# A minibinder against uridine phosphorylase

An arginine, flanked by leucine and isoleucine on a β-strand, is the landmark of this site on uridine phosphorylase from Salmonella enterica. The binder is a 67-residue miniprotein. All structures and outcomes here come from computation, with binding inferred from modelled complexes rather than measured.

Target sequence: MSKSDVFHLGLTKNDLQGAQLAIVPGDPERVEKIAALMDKPVKLASHREFTSWRAELDGKAVIVCSTGIGGPSTSIAVEELAQLGIRTFLRIGTTGRFSRTSMSATFW

Starting binder: GTLYIEIFKPSDDGKRFEKFPLEEDDPKSREEVLKEVARRMSSEGDPWIIKVIKIMLKVMEEWEKES

Structure prediction before any mutation:
């Protein structure tokens, strides 16, 4: 039995329970708090900067997964979640300088 | 701090994710940011996605007050 389907996040596709949307803050300390505002929050994994929780809103699963603060770790999290079926990522933050720079300089 | 939202979607060729950063600098434009995020996440303005976004903005507002 595989304990995970992706290397860095430590998740399986079944862990996502069909979620297609992930909320991806940079800071792992914010993940639990975001998930707790929805229904049935449950921790899935915590590996280095990558902390993942699942919750539900109106019966639909949502993943909350931290990406760390840099471009490379963000790419890793997004790519692995996409392999597991996530199609849309919503990144939210309150610090604008990195966000403005990242808008101008696409990385991956 | 300025509210910042990024939406990541796969590119047409499937080899990368396209980033659609949305920046809100004016409190009056927050509703417009929410509408645009909802539109890009759904072609028909899915009310479920709007609820997700509102939850996220509430969390960010609470955290901004704590700092």

The binder's first strand pairs with the target strand around that arginine, Arg91, while its second helix lies across target residues including Leu21, Ile23, Leu37 and Leu57. Each design changes the parent, meaning the best binder so far.

## The second helix and the paired strand

The first design combines I5H and K51D. Binder Ile5 grazes target Leu90, Arg91 and Ile92, while Lys51 rests on target Leu57 and forms a salt bridge with Asp58. Computed binding goes down sharply, and no reliable pose emerges. Placing a negative charge beside Asp58 could be responsible, as could placing histidine near hydrophobic side chains.

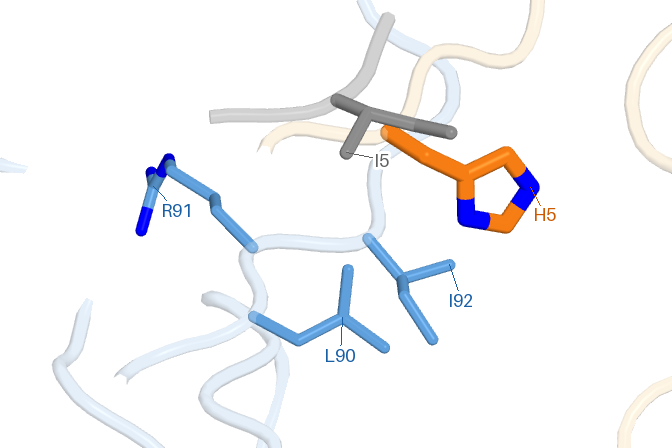
I5H beside target Leu90, Arg91 and Ile92, with the old side chain gray, the new one orange and the target's residues blue. In every panel, a dashed line is a polar contact in that particular model; the description keeps to bonds found in a majority of the models.

W48E replaces a tryptophan that lies against target Leu21, Leu57, Lys60 and Val62 and hydrogen-bonds to the backbone of that Leu57. The change is predicted to be severely damaging, leaving the binder's placement uncertain. A small, charged glutamate probably cannot cover this oily patch as the indole ring does.

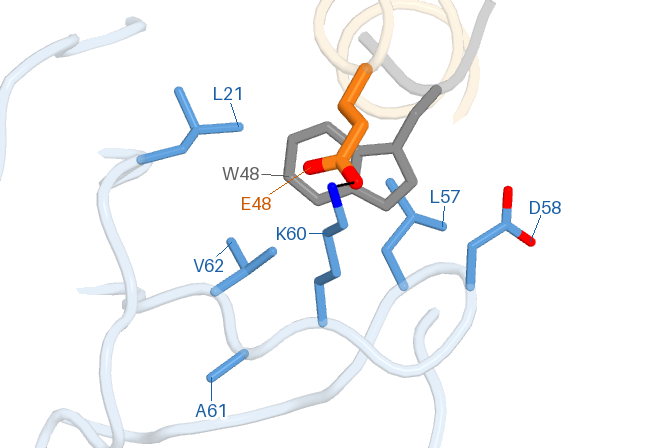
W48E among target Leu21, Leu57, Lys60 and Val62.

Next come K51R, at the salt bridge to target Asp58, and E64K, where glutamate brushes target Thr94. The pair is predicted to be tolerated, with no clear gain, so the parent stays. Arg51 keeps the bridge and the contact with target Leu57, while Lys64 finds no steady partner. Either positive side chain seems to serve at 51.

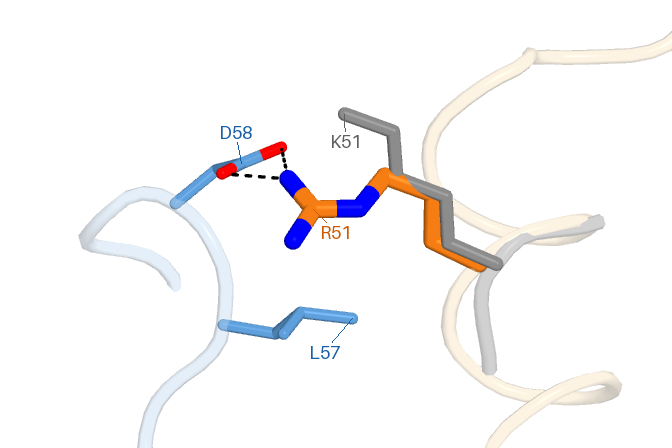
K51R with target Leu57 and Asp58.

L3Q and D46E alter two light contacts: Leu3 with target Ile92 and Gly93, and Asp46 with target Lys60. This design underperforms in silico and has no dependable pose. Glutamine may be too polar for its surroundings, but the longer acid at 46 could also matter.

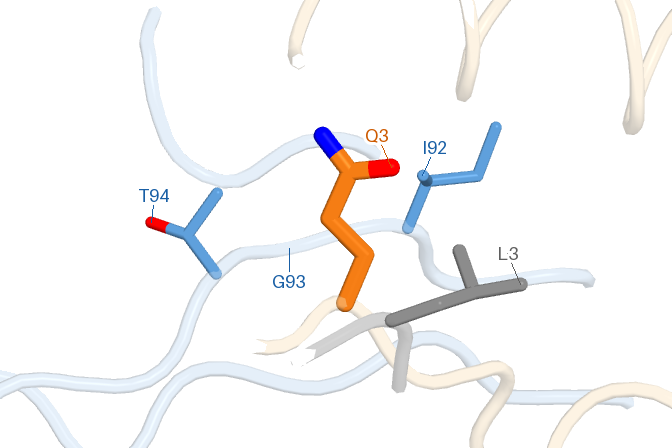
L3Q near target Ile92, Gly93 and Thr94.

I7F enlarges a residue that skims target Thr88, Phe89 and Leu90. Computed binding is about level, and the change is not kept. Phe7 settles on target Leu90, while binder Met41 leaves target Leu21, so gains and losses may cancel.

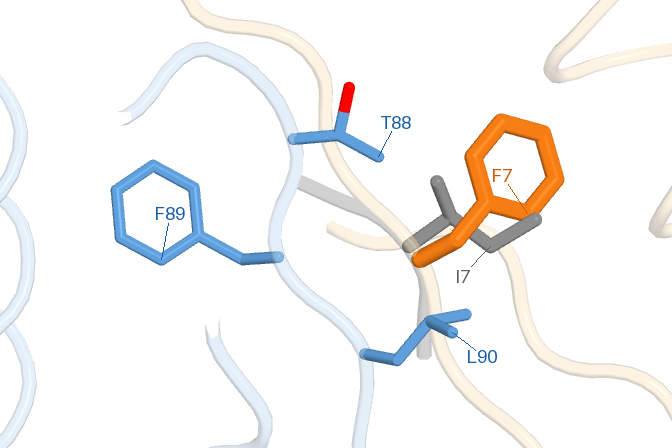
I7F beside target Thr88, Phe89 and Leu90.

I7A shrinks the same residue, together with D46E near target Lys60. The result is expected to be a weaker binder, and its pose is uncertain. Lost hydrophobic bulk is a plausible cause, but D46E appears in both designs with uncertain poses that underperform by this margin, and may be responsible itself.

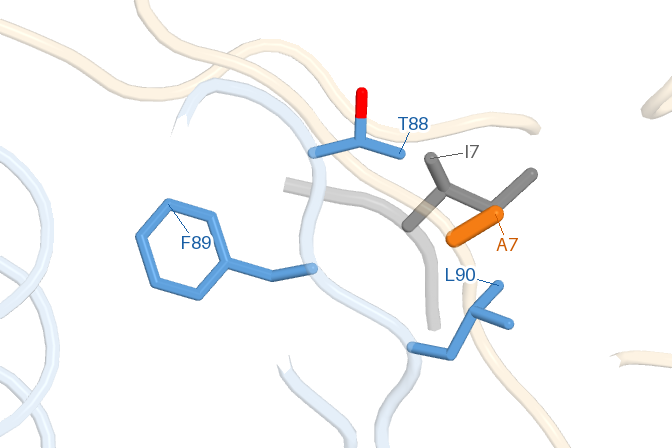
I7A beside target Thr88, Phe89 and Leu90.

## The hairpin and the hydrophobic patches

R16P and F20V change a loop residue and a second-strand residue, neither in steady contact with the target. The design outperforms in silico and becomes the parent. The new side chains make no steady contact either, but the pose shifts: binder Pro10 meets target Val78, and Ser11 gains a backbone hydrogen bond to target Ser75. The effect is presumably indirect, through the shape of the hairpin, and cannot be assigned to either change alone.

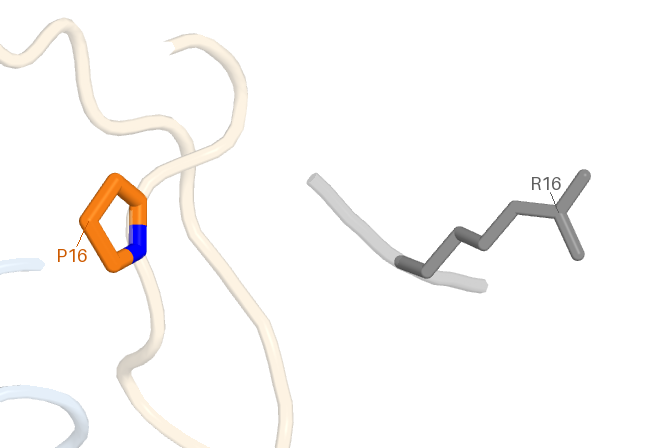
R16P, with the old binder laid onto the new pose and no target residue close enough to draw.

W48E is tried on this parent, where the tryptophan still covers target Leu21, Leu57, Lys60 and Val62. Computed binding goes down steeply, again without a trustworthy pose. The altered hairpin apparently cannot make up for the missing ring.

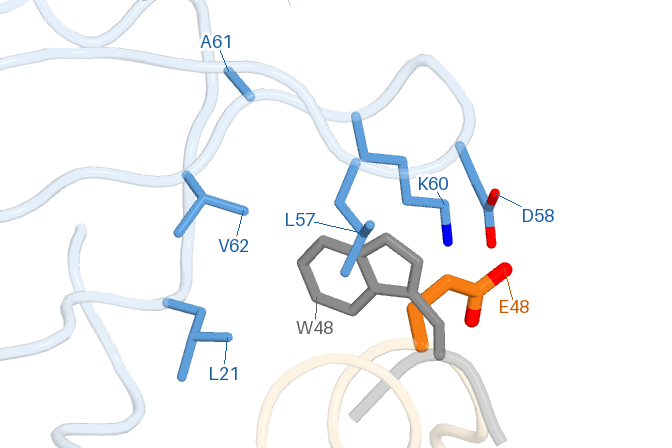
W48E on the new parent, among target Leu21, Leu57, Lys60 and Val62.

F8V and I55K affect separate patches. Phe8 nestles among target Val24, Thr74, Val78, Phe89 and Arg91, and Ile55 touches target Leu37, Met38 and Leu57. The design underperforms badly in silico. In a shifted pose, Val8 retains only Phe89, while Lys55 keeps target Leu57 and hydrogen-bonds to the Leu37 backbone. Both changes give up hydrophobic packing, so either could contribute.

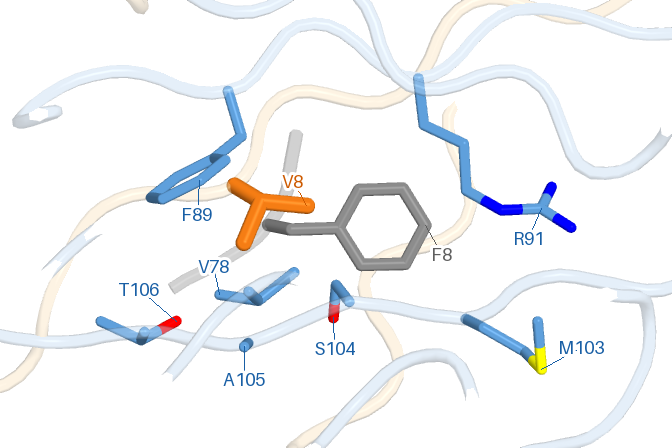
F8V with target Val78, Phe89 and Arg91.

D12A removes a negative charge that sits close to another, target Glu79. The change is predicted to be highly damaging. Ala12 has no steady contact, the pose moves, and binder Ser11 loses its bond to target Ser75. Relieving repulsion would ordinarily help, so the aspartate may be needed to shape its own loop.

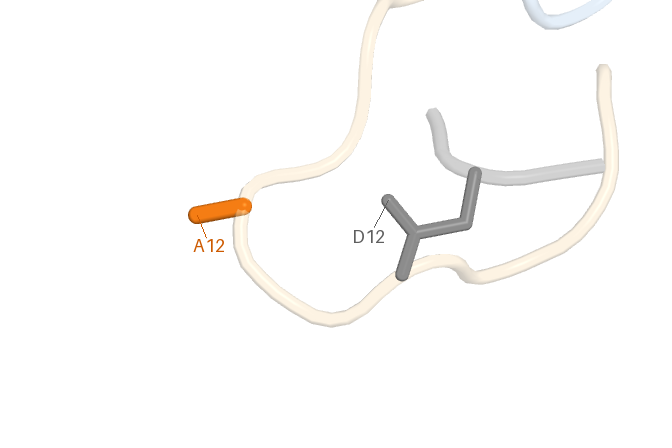
D12A, with the old binder laid onto the new pose and no target residue near enough to show.

## Along the first strand

T2W replaces a threonine that lightly touches target Gly93 to Thr95, and F8S replaces the ring between target Val24, Val78 and Phe89. This is expected to be a much weaker binder. The pose shifts, with Trp2 reaching target Arg100 and bonding through its backbone to Thr95, while Ser8 keeps only Phe89. Emptying the pocket at 8 probably costs more than the tryptophan adds, though the two are not separated.

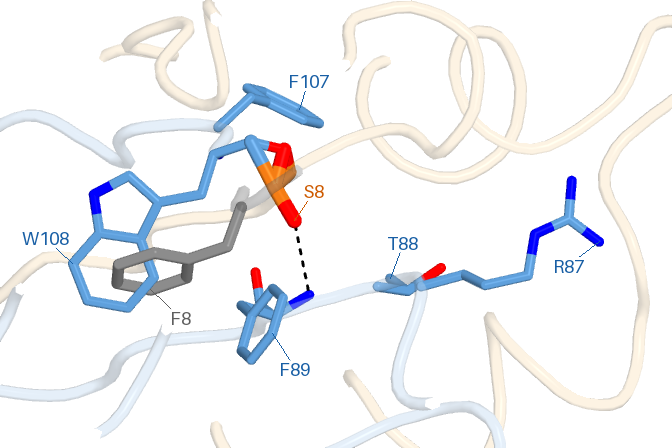
F8S near target Thr88, Phe89 and Trp108, with the old binder laid onto the new pose.

I5V trims a side chain resting on target Ile92, and G14K adds one where glycine grazes target Gly71, Thr74 and Ser75. Computed binding goes down. Val5 still reaches Ile92 and Lys14 has no steady partner, but binder Phe8 loses target Val24 and Thr74. Replacing a flexible loop glycine might disturb the neighbouring strand, although the trim at 5 could too.

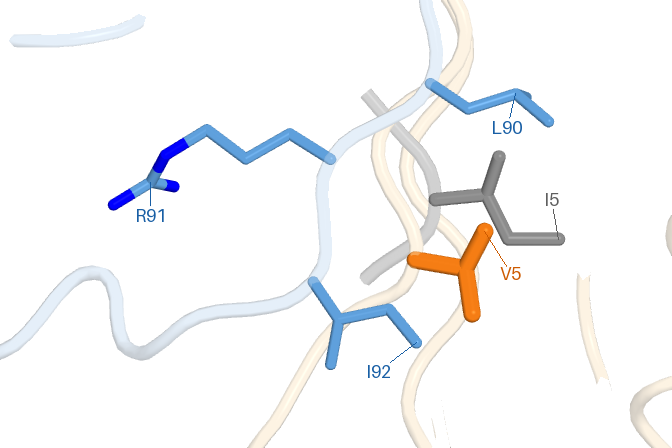
I5V beside target Leu90, Arg91 and Ile92.

L3H changes a leucine at the fringe of target Ile92, Gly93 and Thr94. The design underperforms by a wide margin in silico. His3 leans on Thr94, but the pose shifts, breaking the contacts of binder Pro10 and Ser11 and the salt bridge from Asp46 to target Lys60. Leucine may help seat the strand despite touching so little.

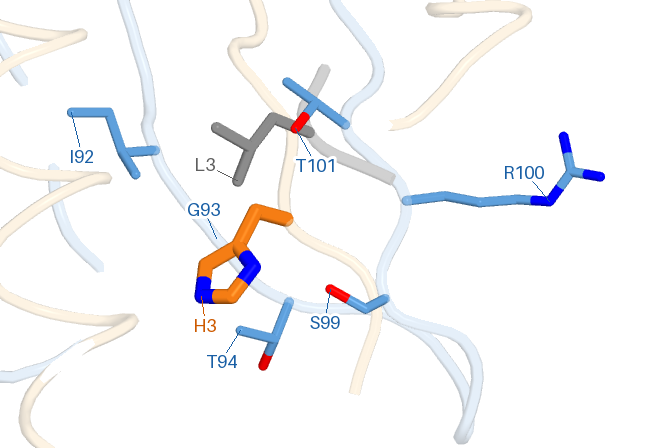
L3H with target Ile92, Gly93 and Thr94.

Y4I replaces a tyrosine that lies on target Thr95 and pairs through its backbone with Gly93. It is predicted to be very damaging. Ile4 keeps both interactions, yet the binder moves, and its Phe8 slips off target Val24 and Thr74. The local contacts do not explain the loss; the aromatic ring may help position the strand.

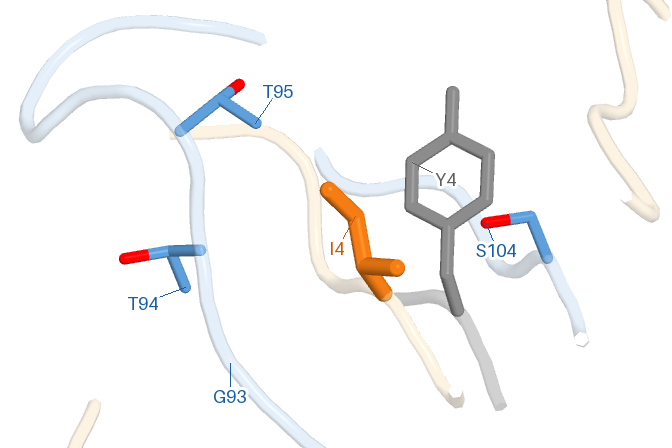
Y4I beside target Gly93, Thr94 and Thr95.

G1K and K9F alter the two ends of the strand, where Gly1 has no steady contact and Lys9 just reaches target Val78. The design is expected to be a weaker binder. Lys1 now touches target Thr94 and Phe9 finds no lasting partner, which offers little explanation.

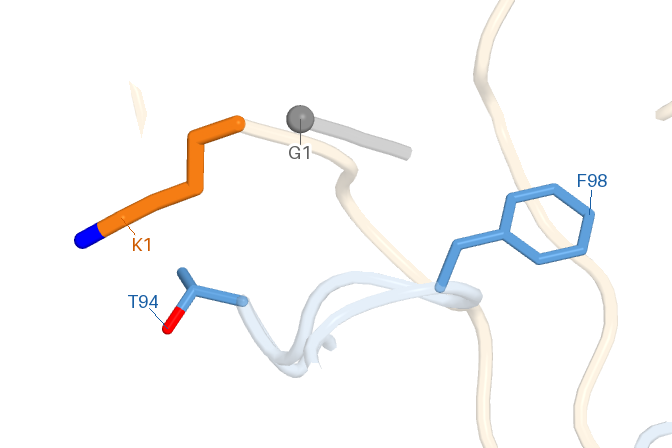
G1K near target Thr94 and Phe98.

## The helix tip and the strand's side chains

E64M changes a glutamate near the end of the second helix that has no steady target contact in this parent. Computed binding goes up, and the change is carried forward. Met64 packs against target Phe98, and binder Glu6 gains contact with target Gly93. A flexible hydrophobic side chain probably suits that aromatic ring better than either glutamate or the lysine tried earlier.

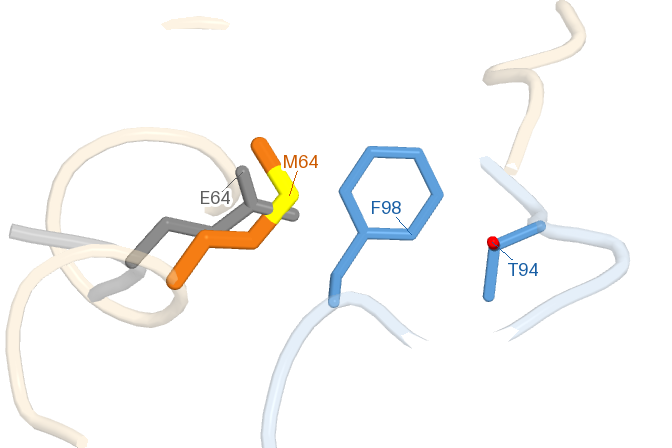
E64M with target Thr94 and Phe98.

F8V now appears alone, shortening the side chain that touches target Val24, Thr74, Val78, Phe89 and Arg91. The design underperforms heavily in silico. Val8 keeps Val78, Phe89 and the backbone bond, but cannot reach the rest. Being hydrophobic is apparently not enough here, because the pocket also needs filling.

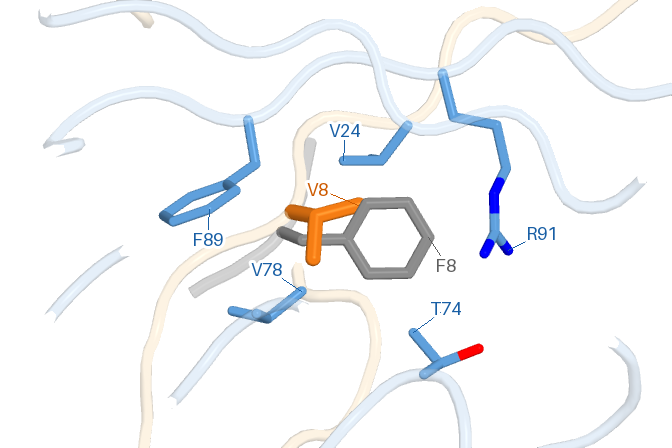
F8V among target Val24, Thr74, Val78, Phe89 and Arg91.

L3F enlarges the leucine that brushes target Ile92 to Thr94 and Phe98. The change is predicted to be damaging. Phe3 presses on Ile92 and Thr94, but binder Met64 loses Phe98, suggesting crowding. With glutamine and histidine also appearing in poorer designs, leucine's particular shape seems to matter.

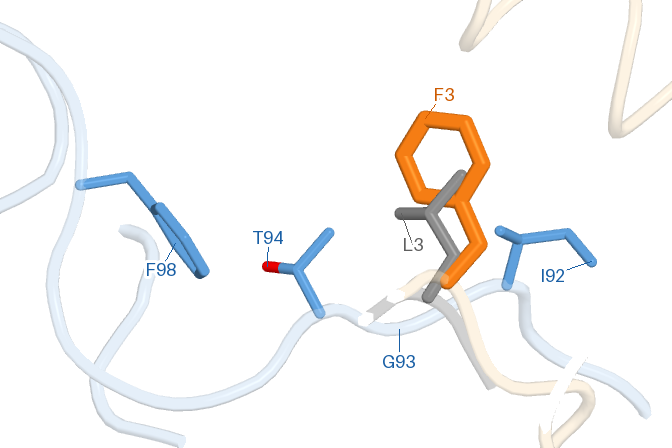
L3F beside target Ile92, Thr94 and Phe98.

L3F is then paired with V59K, where valine contacts target Lys33, Ile34 and Leu37. Computed binding goes down drastically. Phe3 touches Thr94, and Lys59 retains only Leu37. The loss exceeds that of L3F alone, implicating the lysine, which likely sacrifices packing while bringing a positive charge near target Lys33.

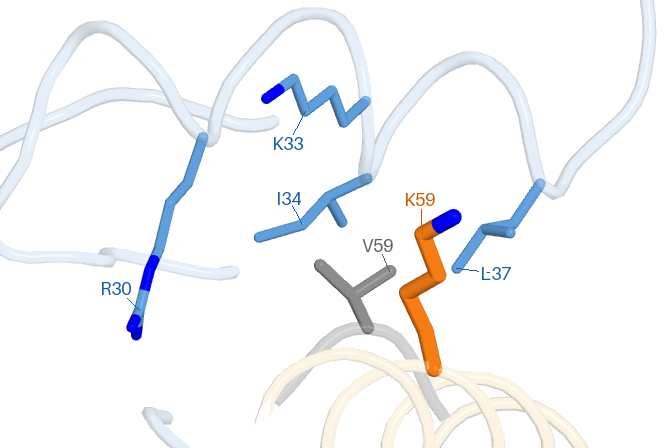
V59K with target Lys33, Ile34 and Leu37.

## What this target wants

The best design carries R16P, F20V and E64M. It has a confidently modelled interface and is expected to be a much stronger binder than the start.

Final binder: GTLYIEIFKPSDDGKPFEKVPLEEDDPKSREEVLKEVARRMSSEGDPWIIKVIKIMLKVMEEWMKES

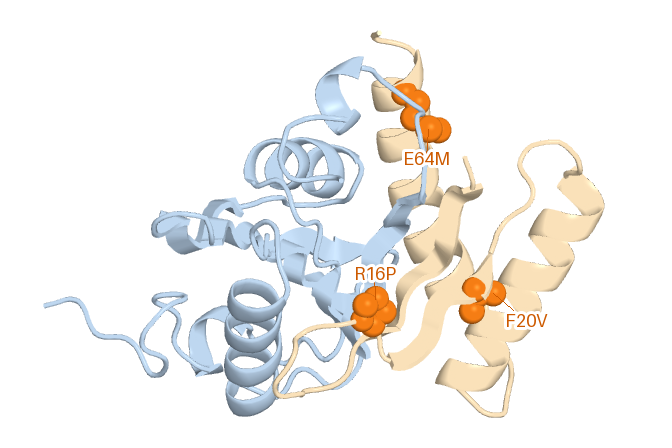
The final complex, with the target pale blue, the binder pale orange and the side chains that differ from the start as orange spheres.

The predictions favor a binder strand whose backbone pairs along target Phe89 to Thr95, with Glu6 forming a salt bridge to target Arg91. They favor large aromatic anchors: Phe8 in the pocket by target Val78 and Phe89, and Trp48 over target Leu21 and Val62. The second helix should present hydrophobic side chains at 52, 55, 56, 59 and 60, a positive charge at 51 facing target Asp58, and methionine at 64 for target Phe98.

They also favor keeping Leu3, Tyr4 and Asp12, along with the Pro16 and Val20 pair, whose value is not evident from their own contacts. The changes to avoid are a smaller residue at 8, an acid at 48 and probably at 51, and lysine in the helix's hydrophobic face. A new contact at the changed residue is no guarantee of better computed binding, especially when the rest of the interface loosens.